Scientist: The target is a histidine phosphatase family protein from an Acidimicrobiaceae bacterium.

Target sequence: MKLVFIRHAKAGSSGHFAGEDFYRPLTKPGGRQALAIADLAELKGTDSIVSSPYLRCIQTVEPLSKRLGIPLNTDPILGDATAVGDLEIWLSKAMSDLPQFKVVCSHGDVIPVLVRLLFEMLPGIEYPALCSKGSQWYFDIRAGAISAARYLELDGYIWDAVL

Starting binder: SEQEEELKAMLRAAFEIYKINLEEAKEYFRRRREESGGGGVSKEDIREFFSLVAQAYDVIDEIDNEPLSLKELQDLMSKLILNMIRLARILN

Colleague: The structures are computed, and every effect comes from a model's scoring of the predicted interface, not from measurement.

Scientist: The first trial is L82->Q, in the binder's third helix. What does the leucine touch?

Colleague: It rests against target E88, I89 and S92. The swap is predicted to weaken binding greatly, and the model cannot place the binder reliably. A polar amide is probably a poor substitute for leucine beside the target's oily I89.

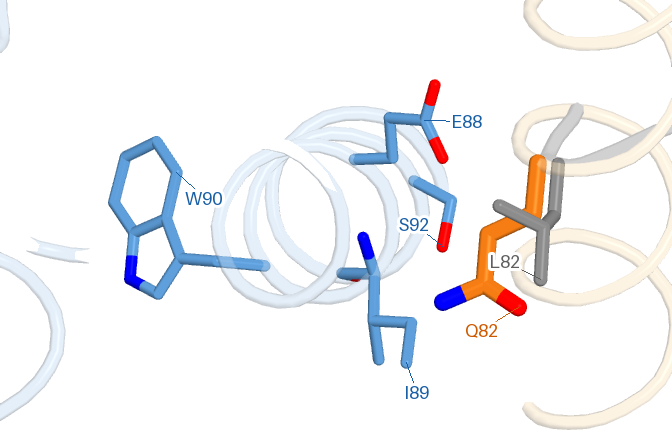
Binder swap L82->Q is overlaid on the earlier pose near target E88, I89 and S92, with the old side chain gray, the new one orange and target residues blue. In every panel, a dashed line is a polar contact in that particular model; the text goes by what most predictions agree on, which may be fewer bonds.

Scientist: What about Q74->R, S78->D, L82->I and R86->K together, all in that helix?

Colleague: Q74 grazes target S96 and D97, while S78 hydrogen-bonds to target S92 and lies against K93. L82 sits as before, and R86 forms a salt bridge with target E88. The variant scores far below the start. Its pose is uncertain, and the blame cannot be assigned to any one swap.

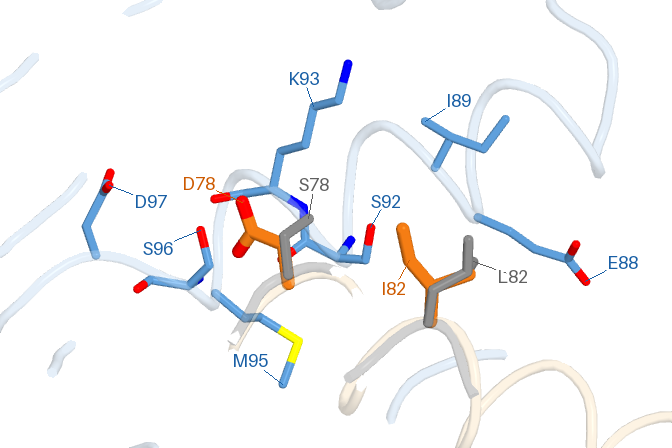
L82->I and S78->D are overlaid on the earlier pose near target E88, I89, S92 and K93.

Scientist: And R86->H alone, at that salt bridge to target E88?

Colleague: It comes out far behind in the prediction, with no dependable pose. Histidine is shorter and mostly uncharged, so it may pair poorly with the glutamate here, though that does not prove the bridge indispensable.

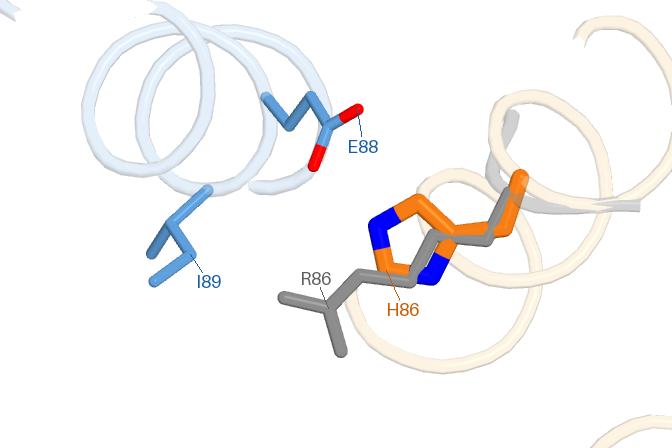
R86->H is overlaid on the earlier pose beside target E88 and I89.

Scientist: Next come Q3->Y, S78->H, I81->Y and N92->Y.

Colleague: Q3, in the first helix, touches target L98, and S78 has its hydrogen bond to target S92. I81 nestles among target S92, M95, S96 and G144. The binder's last residue, N92, touches target E120 and hydrogen-bonds to its backbone. This set is far inferior by the score, and the binder finds no settled position. So many rings may crowd the interface, but their effects cannot be separated.

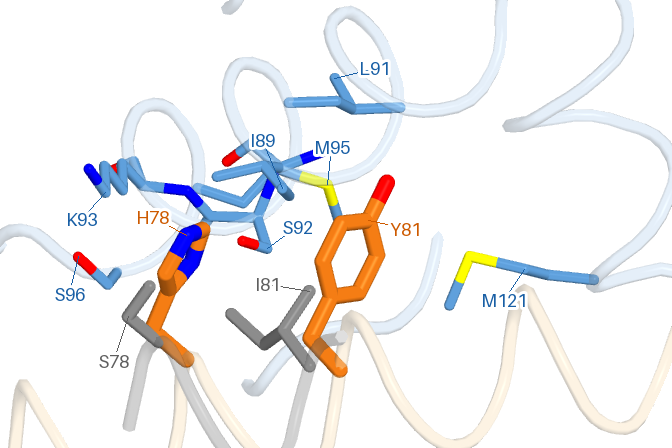
I81->Y and S78->H are overlaid on the earlier pose near target S92, K93, M95 and S96.

Scientist: How does L11->I fare, in the first helix?

Colleague: L11 has no lasting contact with the target. The swap is predicted to strengthen binding greatly, and this becomes the best design so far. I11 makes no lasting contact either, and binder I81 loses touch with target G144, so the contacts do not explain the gain. The different branching might adjust how the binder's own helices fit together.

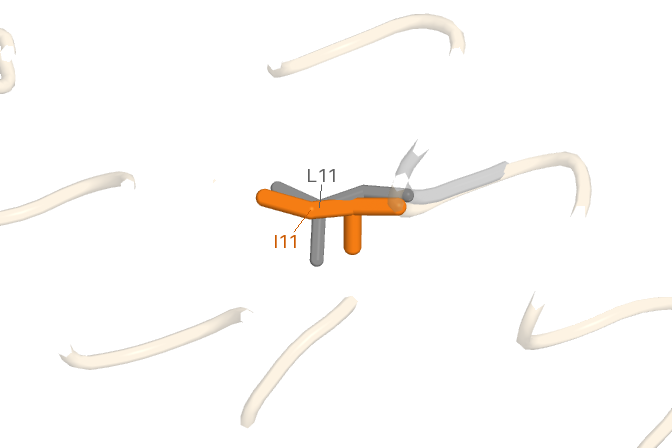
L11->I is shown with no target residue close enough to draw.

Scientist: With I11 carried forward, what does L82->R do?

Colleague: It replaces the leucine lying against target E88, I89 and S92. The variant is predicted to bind far more weakly, and its placement is unreliable. Arginine could in principle pair with E88, but together with the glutamine result, this suggests the spot needs nonpolar packing.

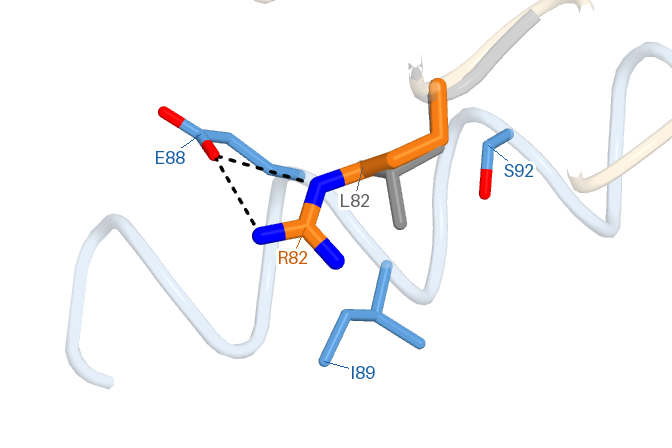
L82->R is shown near target E88, I89 and S92.

Scientist: Suppose we combine L7->T, M10->F, A14->L and N92->F.

Colleague: In the first helix, L7 brushes target S96 and L98, M10 leans on target P99, and A14 just reaches target A143. Binder N92 now only grazes target E120. The combination scores far below the best design so far. With no trustworthy pose, the cause stays open.

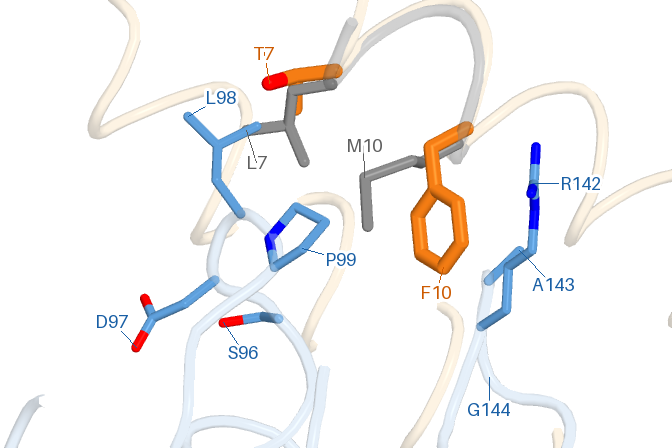
M10->F and L7->T are overlaid on the earlier pose near target S96, L98, P99 and A143.

Scientist: What about A14->L by itself, where the alanine just reaches target A143?

Colleague: That comes out far behind in the prediction. L14 meets target G144 and binder M10 settles against target A143, while binder Q3 leaves target L98. The larger side chain may shift the first helix, so a small residue seems better suited opposite this target loop.

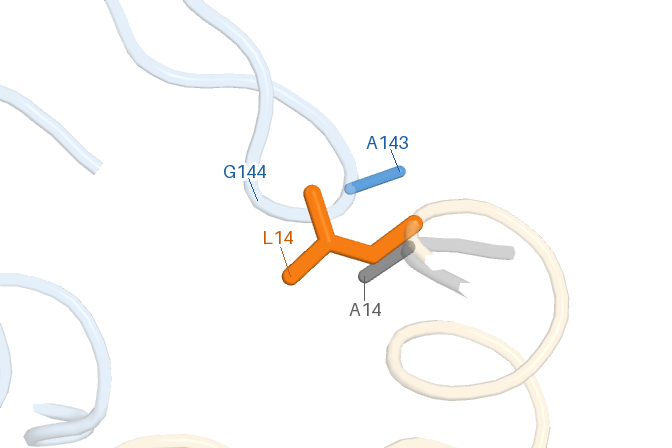
A14->L is shown beside target A143 and G144.

Scientist: Then there is M77->F, in the third helix.

Colleague: M77 lies against target S96 and A143. The variant is superior by the score and becomes the best design so far. F77 has the same partners, so the likely advantage is a flat, rigid ring filling that space better than a flexible methionine.

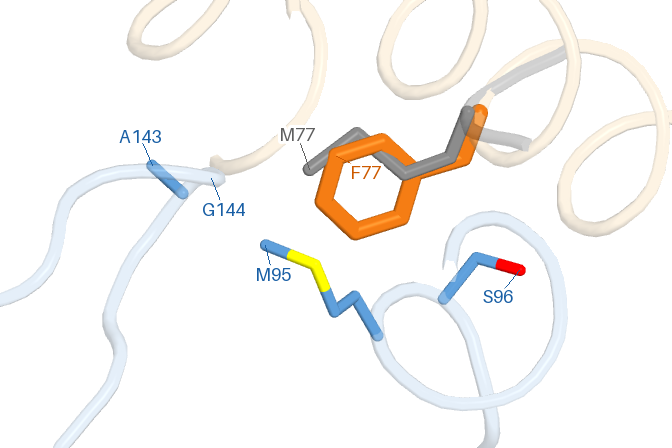
M77->F is shown near target M95, S96, A143 and G144.

Scientist: Keeping I11 and F77, what happens with N21->E?

Colleague: N21, in the first helix, has no persistent target contact. The swap is predicted to weaken binding sharply. E21 gains no persistent contact, so the contacts offer no explanation. Perhaps a negative charge is unwelcome so near target M121.

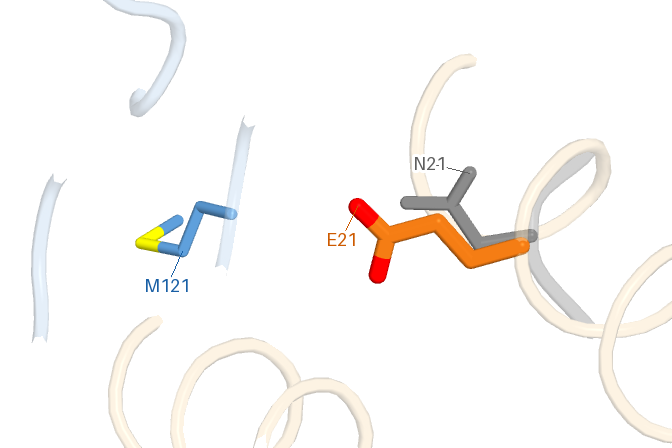
N21->E is shown near target M121.

Scientist: And M84->W?

Colleague: M84, in the third helix, touches target M121 and G144. The variant scores below the best design so far. W84 stays against M121 and hydrogen-bonds to its backbone, but lacks the G144 contact, and binder A88 loses target M121. In these surroundings, the new bond may not repay the lost packing.

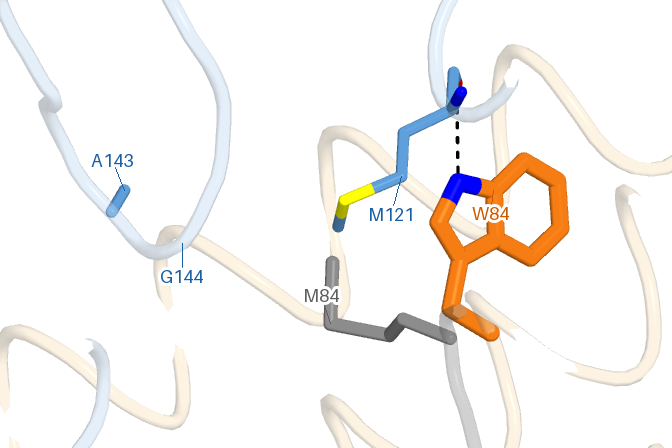
M84->W is shown near target M121, A143 and G144.

Scientist: What does I81->Y do on its own?

Colleague: I81 sits against target S92, M95 and S96. The tyrosine variant is predicted to bind much more weakly. Y81 gives up S96 and reaches target M121 and G144. Meanwhile binder A14 loses target A143, binder I85 loses target S92, and binder R89 loses target L117. The ring is probably too bulky and pushes its neighbours off the surface.

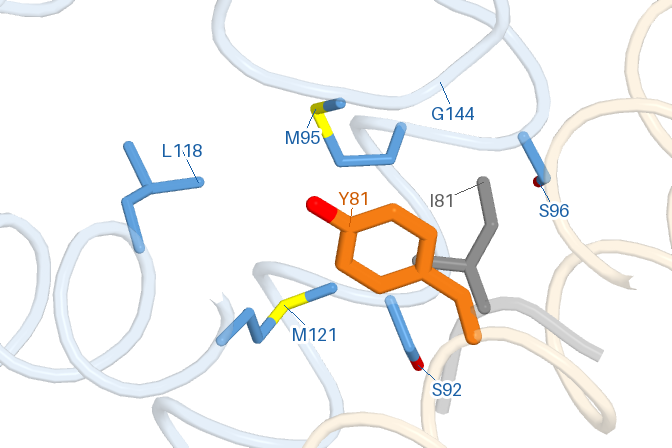
I81->Y is shown among target S92, M95, S96, M121 and G144.

Scientist: How about M10->N, A13->E, L70->Q and R86->L?

Colleague: M10 and A13 skim target A143, L70 in the third helix has no regular partner, and R86 bridges to target E88. The set is far inferior by the score. E13 forms a salt bridge with target R142 and rests on A143, but N10, Q70 and L86 only brush target A143, L98 and E88 respectively. Binder R89 also loses target L117. No swap is isolated, but a new salt bridge evidently does not guarantee a better prediction.

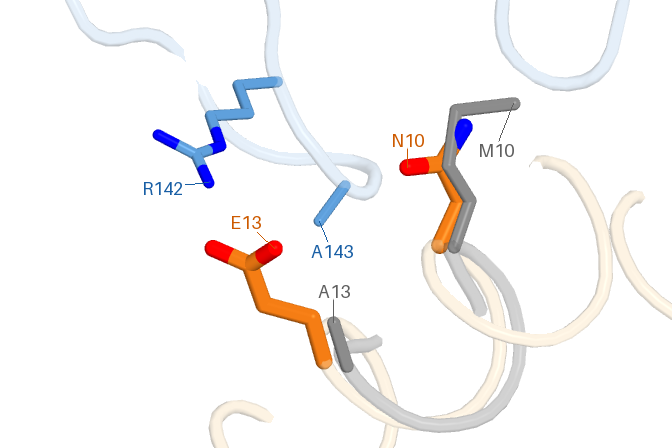
A13->E and M10->N are shown beside target R142 and A143.

Scientist: Now take M10->E, Q55->E, M84->W and R86->K.

Colleague: M10 skims target A143, and Q55 in the second helix has no stable target contact. M84 touches target M121 and G144, and R86 pairs with target E88. This variant comes out ahead in the prediction and becomes the best design so far, with all four swaps carried forward.

E10 lies against target A143 and hydrogen-bonds to its backbone. W84 bonds to the backbone of target M121 and covers M121, G144 and A145. Neither E55 nor K86 holds on to the target. The first helix engages further, with I17 on target A145, N21 bonded to the target M121 backbone, and E24 on target P123. In the third helix, L82 and I85 lose their packing with target S92, and S78 loses a bond to the target K93 backbone.

The binder seems to lean toward the target's loops. No single swap earns the credit, but W84, which scores lower alone, appears to depend on its company, and the bridge to target E88 is dispensable here.

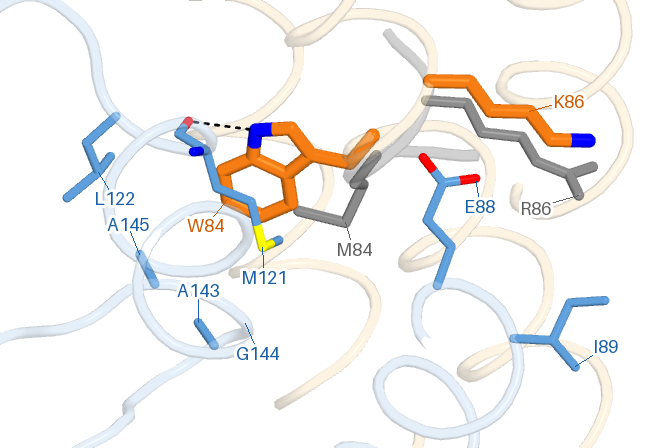
M84->W and R86->K are shown with target E88, I89, M121, G144 and A145.

Scientist: From there, what does E16->K do?

Colleague: E16, in the first helix, makes no sustained target contact. Reversing its charge is predicted to weaken binding. K16 finds no partner either. Binder S78 regains the target K93 backbone, but binder I17 and E24 lose target A145 and P123, which suggests an indirect loosening of the first helix from the target.

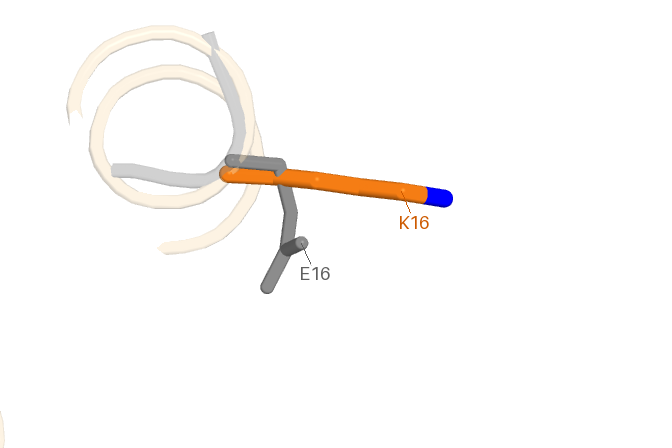
E16->K is shown with no target residue close enough to draw.

Scientist: And I85->Y, back in the third helix?

Colleague: I85 fits against target E88, L91 and M121. The variant scores far below the best design so far. Y85 keeps L91 and M121 but not E88, while binder I17 and N92 lose target A145 and E120. Binder E6 and L82 pick up target L98 and S92, and binder Q74 hydrogen-bonds to target D97. As at position 81, a ring probably overfills the space and shifts the binder.

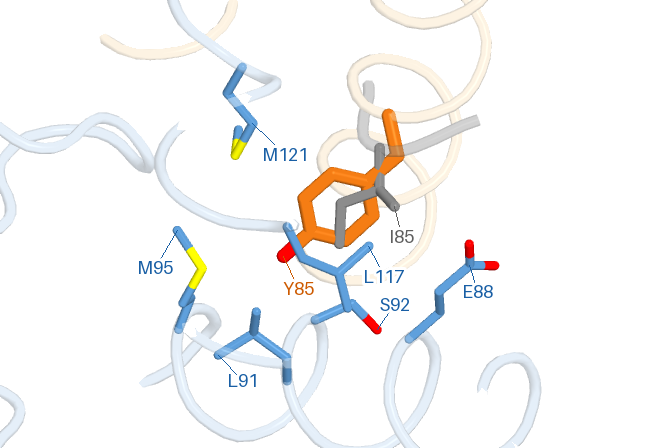
I85->Y is shown among target E88, L91, S92 and M121.

Scientist: What about A25->I?

Colleague: A25, in the first helix, has no consistent target contact. The variant is predicted to bind more weakly, and I25 has none either. Binder Y18 bonds to the backbone of target G144, binder F77 touches G144, and binder S78 bonds to the target K93 backbone. However, binder I17, N21 and E24 lose target A145, M121 and P123. The added bulk may reposition that stretch of helix.

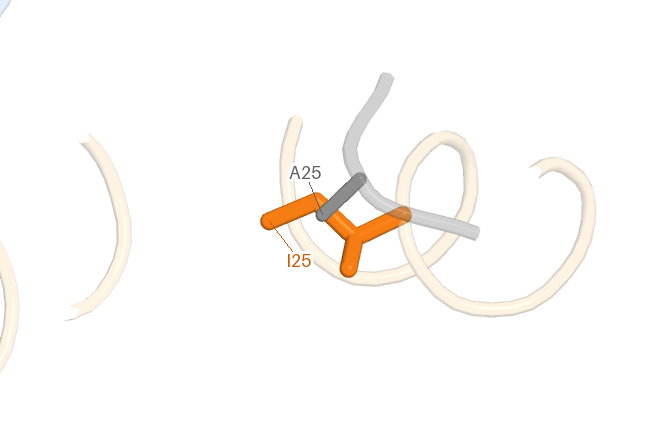
A25->I is shown with no target residue close enough to draw.

Scientist: Which design is best overall?

Colleague: The one carrying M10->E, L11->I, Q55->E, M77->F, M84->W and R86->K. It scores far above the start, and its interface is predicted with confidence.

Final binder: SEQEEELKAEIRAAFEIYKINLEEAKEYFRRRREESGGGGVSKEDIREFFSLVAEAYDVIDEIDNEPLSLKELQDLFSKLILNWIKLARILN

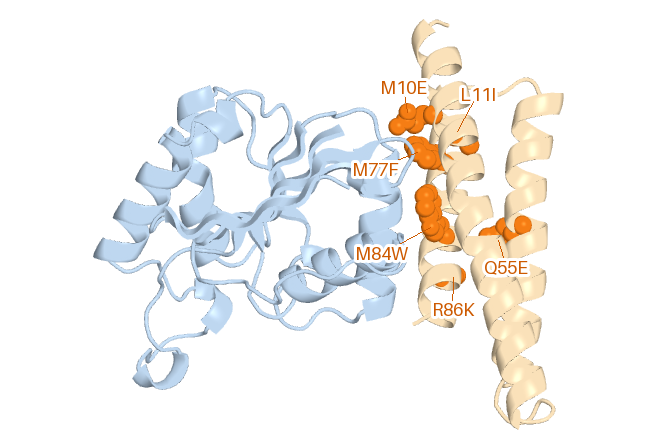
The whole final complex shows the target in pale blue and the binder in pale orange, with side chains that differ from the start as orange spheres.

Scientist: So what does this target want from a binder?

Colleague: The predictions favor a largely nonpolar third helix laid along the target's helix from E88 to S96 and against target M121. Binder I81, L82 and I85 anchor it with medium-sized aliphatic side chains. Phenylalanine suits position 77 against target S96, and S78 supplies a hydrogen bond to target S92. Tryptophan at 84 is favored only alongside its accompanying swaps.

In the best model, the first helix follows the target's loops. Binder E10 and N21 hydrogen-bond to the backbones of target A143 and M121, a small A14 fits against target A143, and I17 and E24 rest on target A145 and P123. Isoleucine is preferred at 11 despite making no steady contact.

The predictions disfavor tyrosine at 81 or 85, polar or charged residues at 82, histidine at 86, added bulk at 14 or 25, glutamate at 21 and lysine at 16. New contacts are expected to help only when the rest of the binder stays well seated.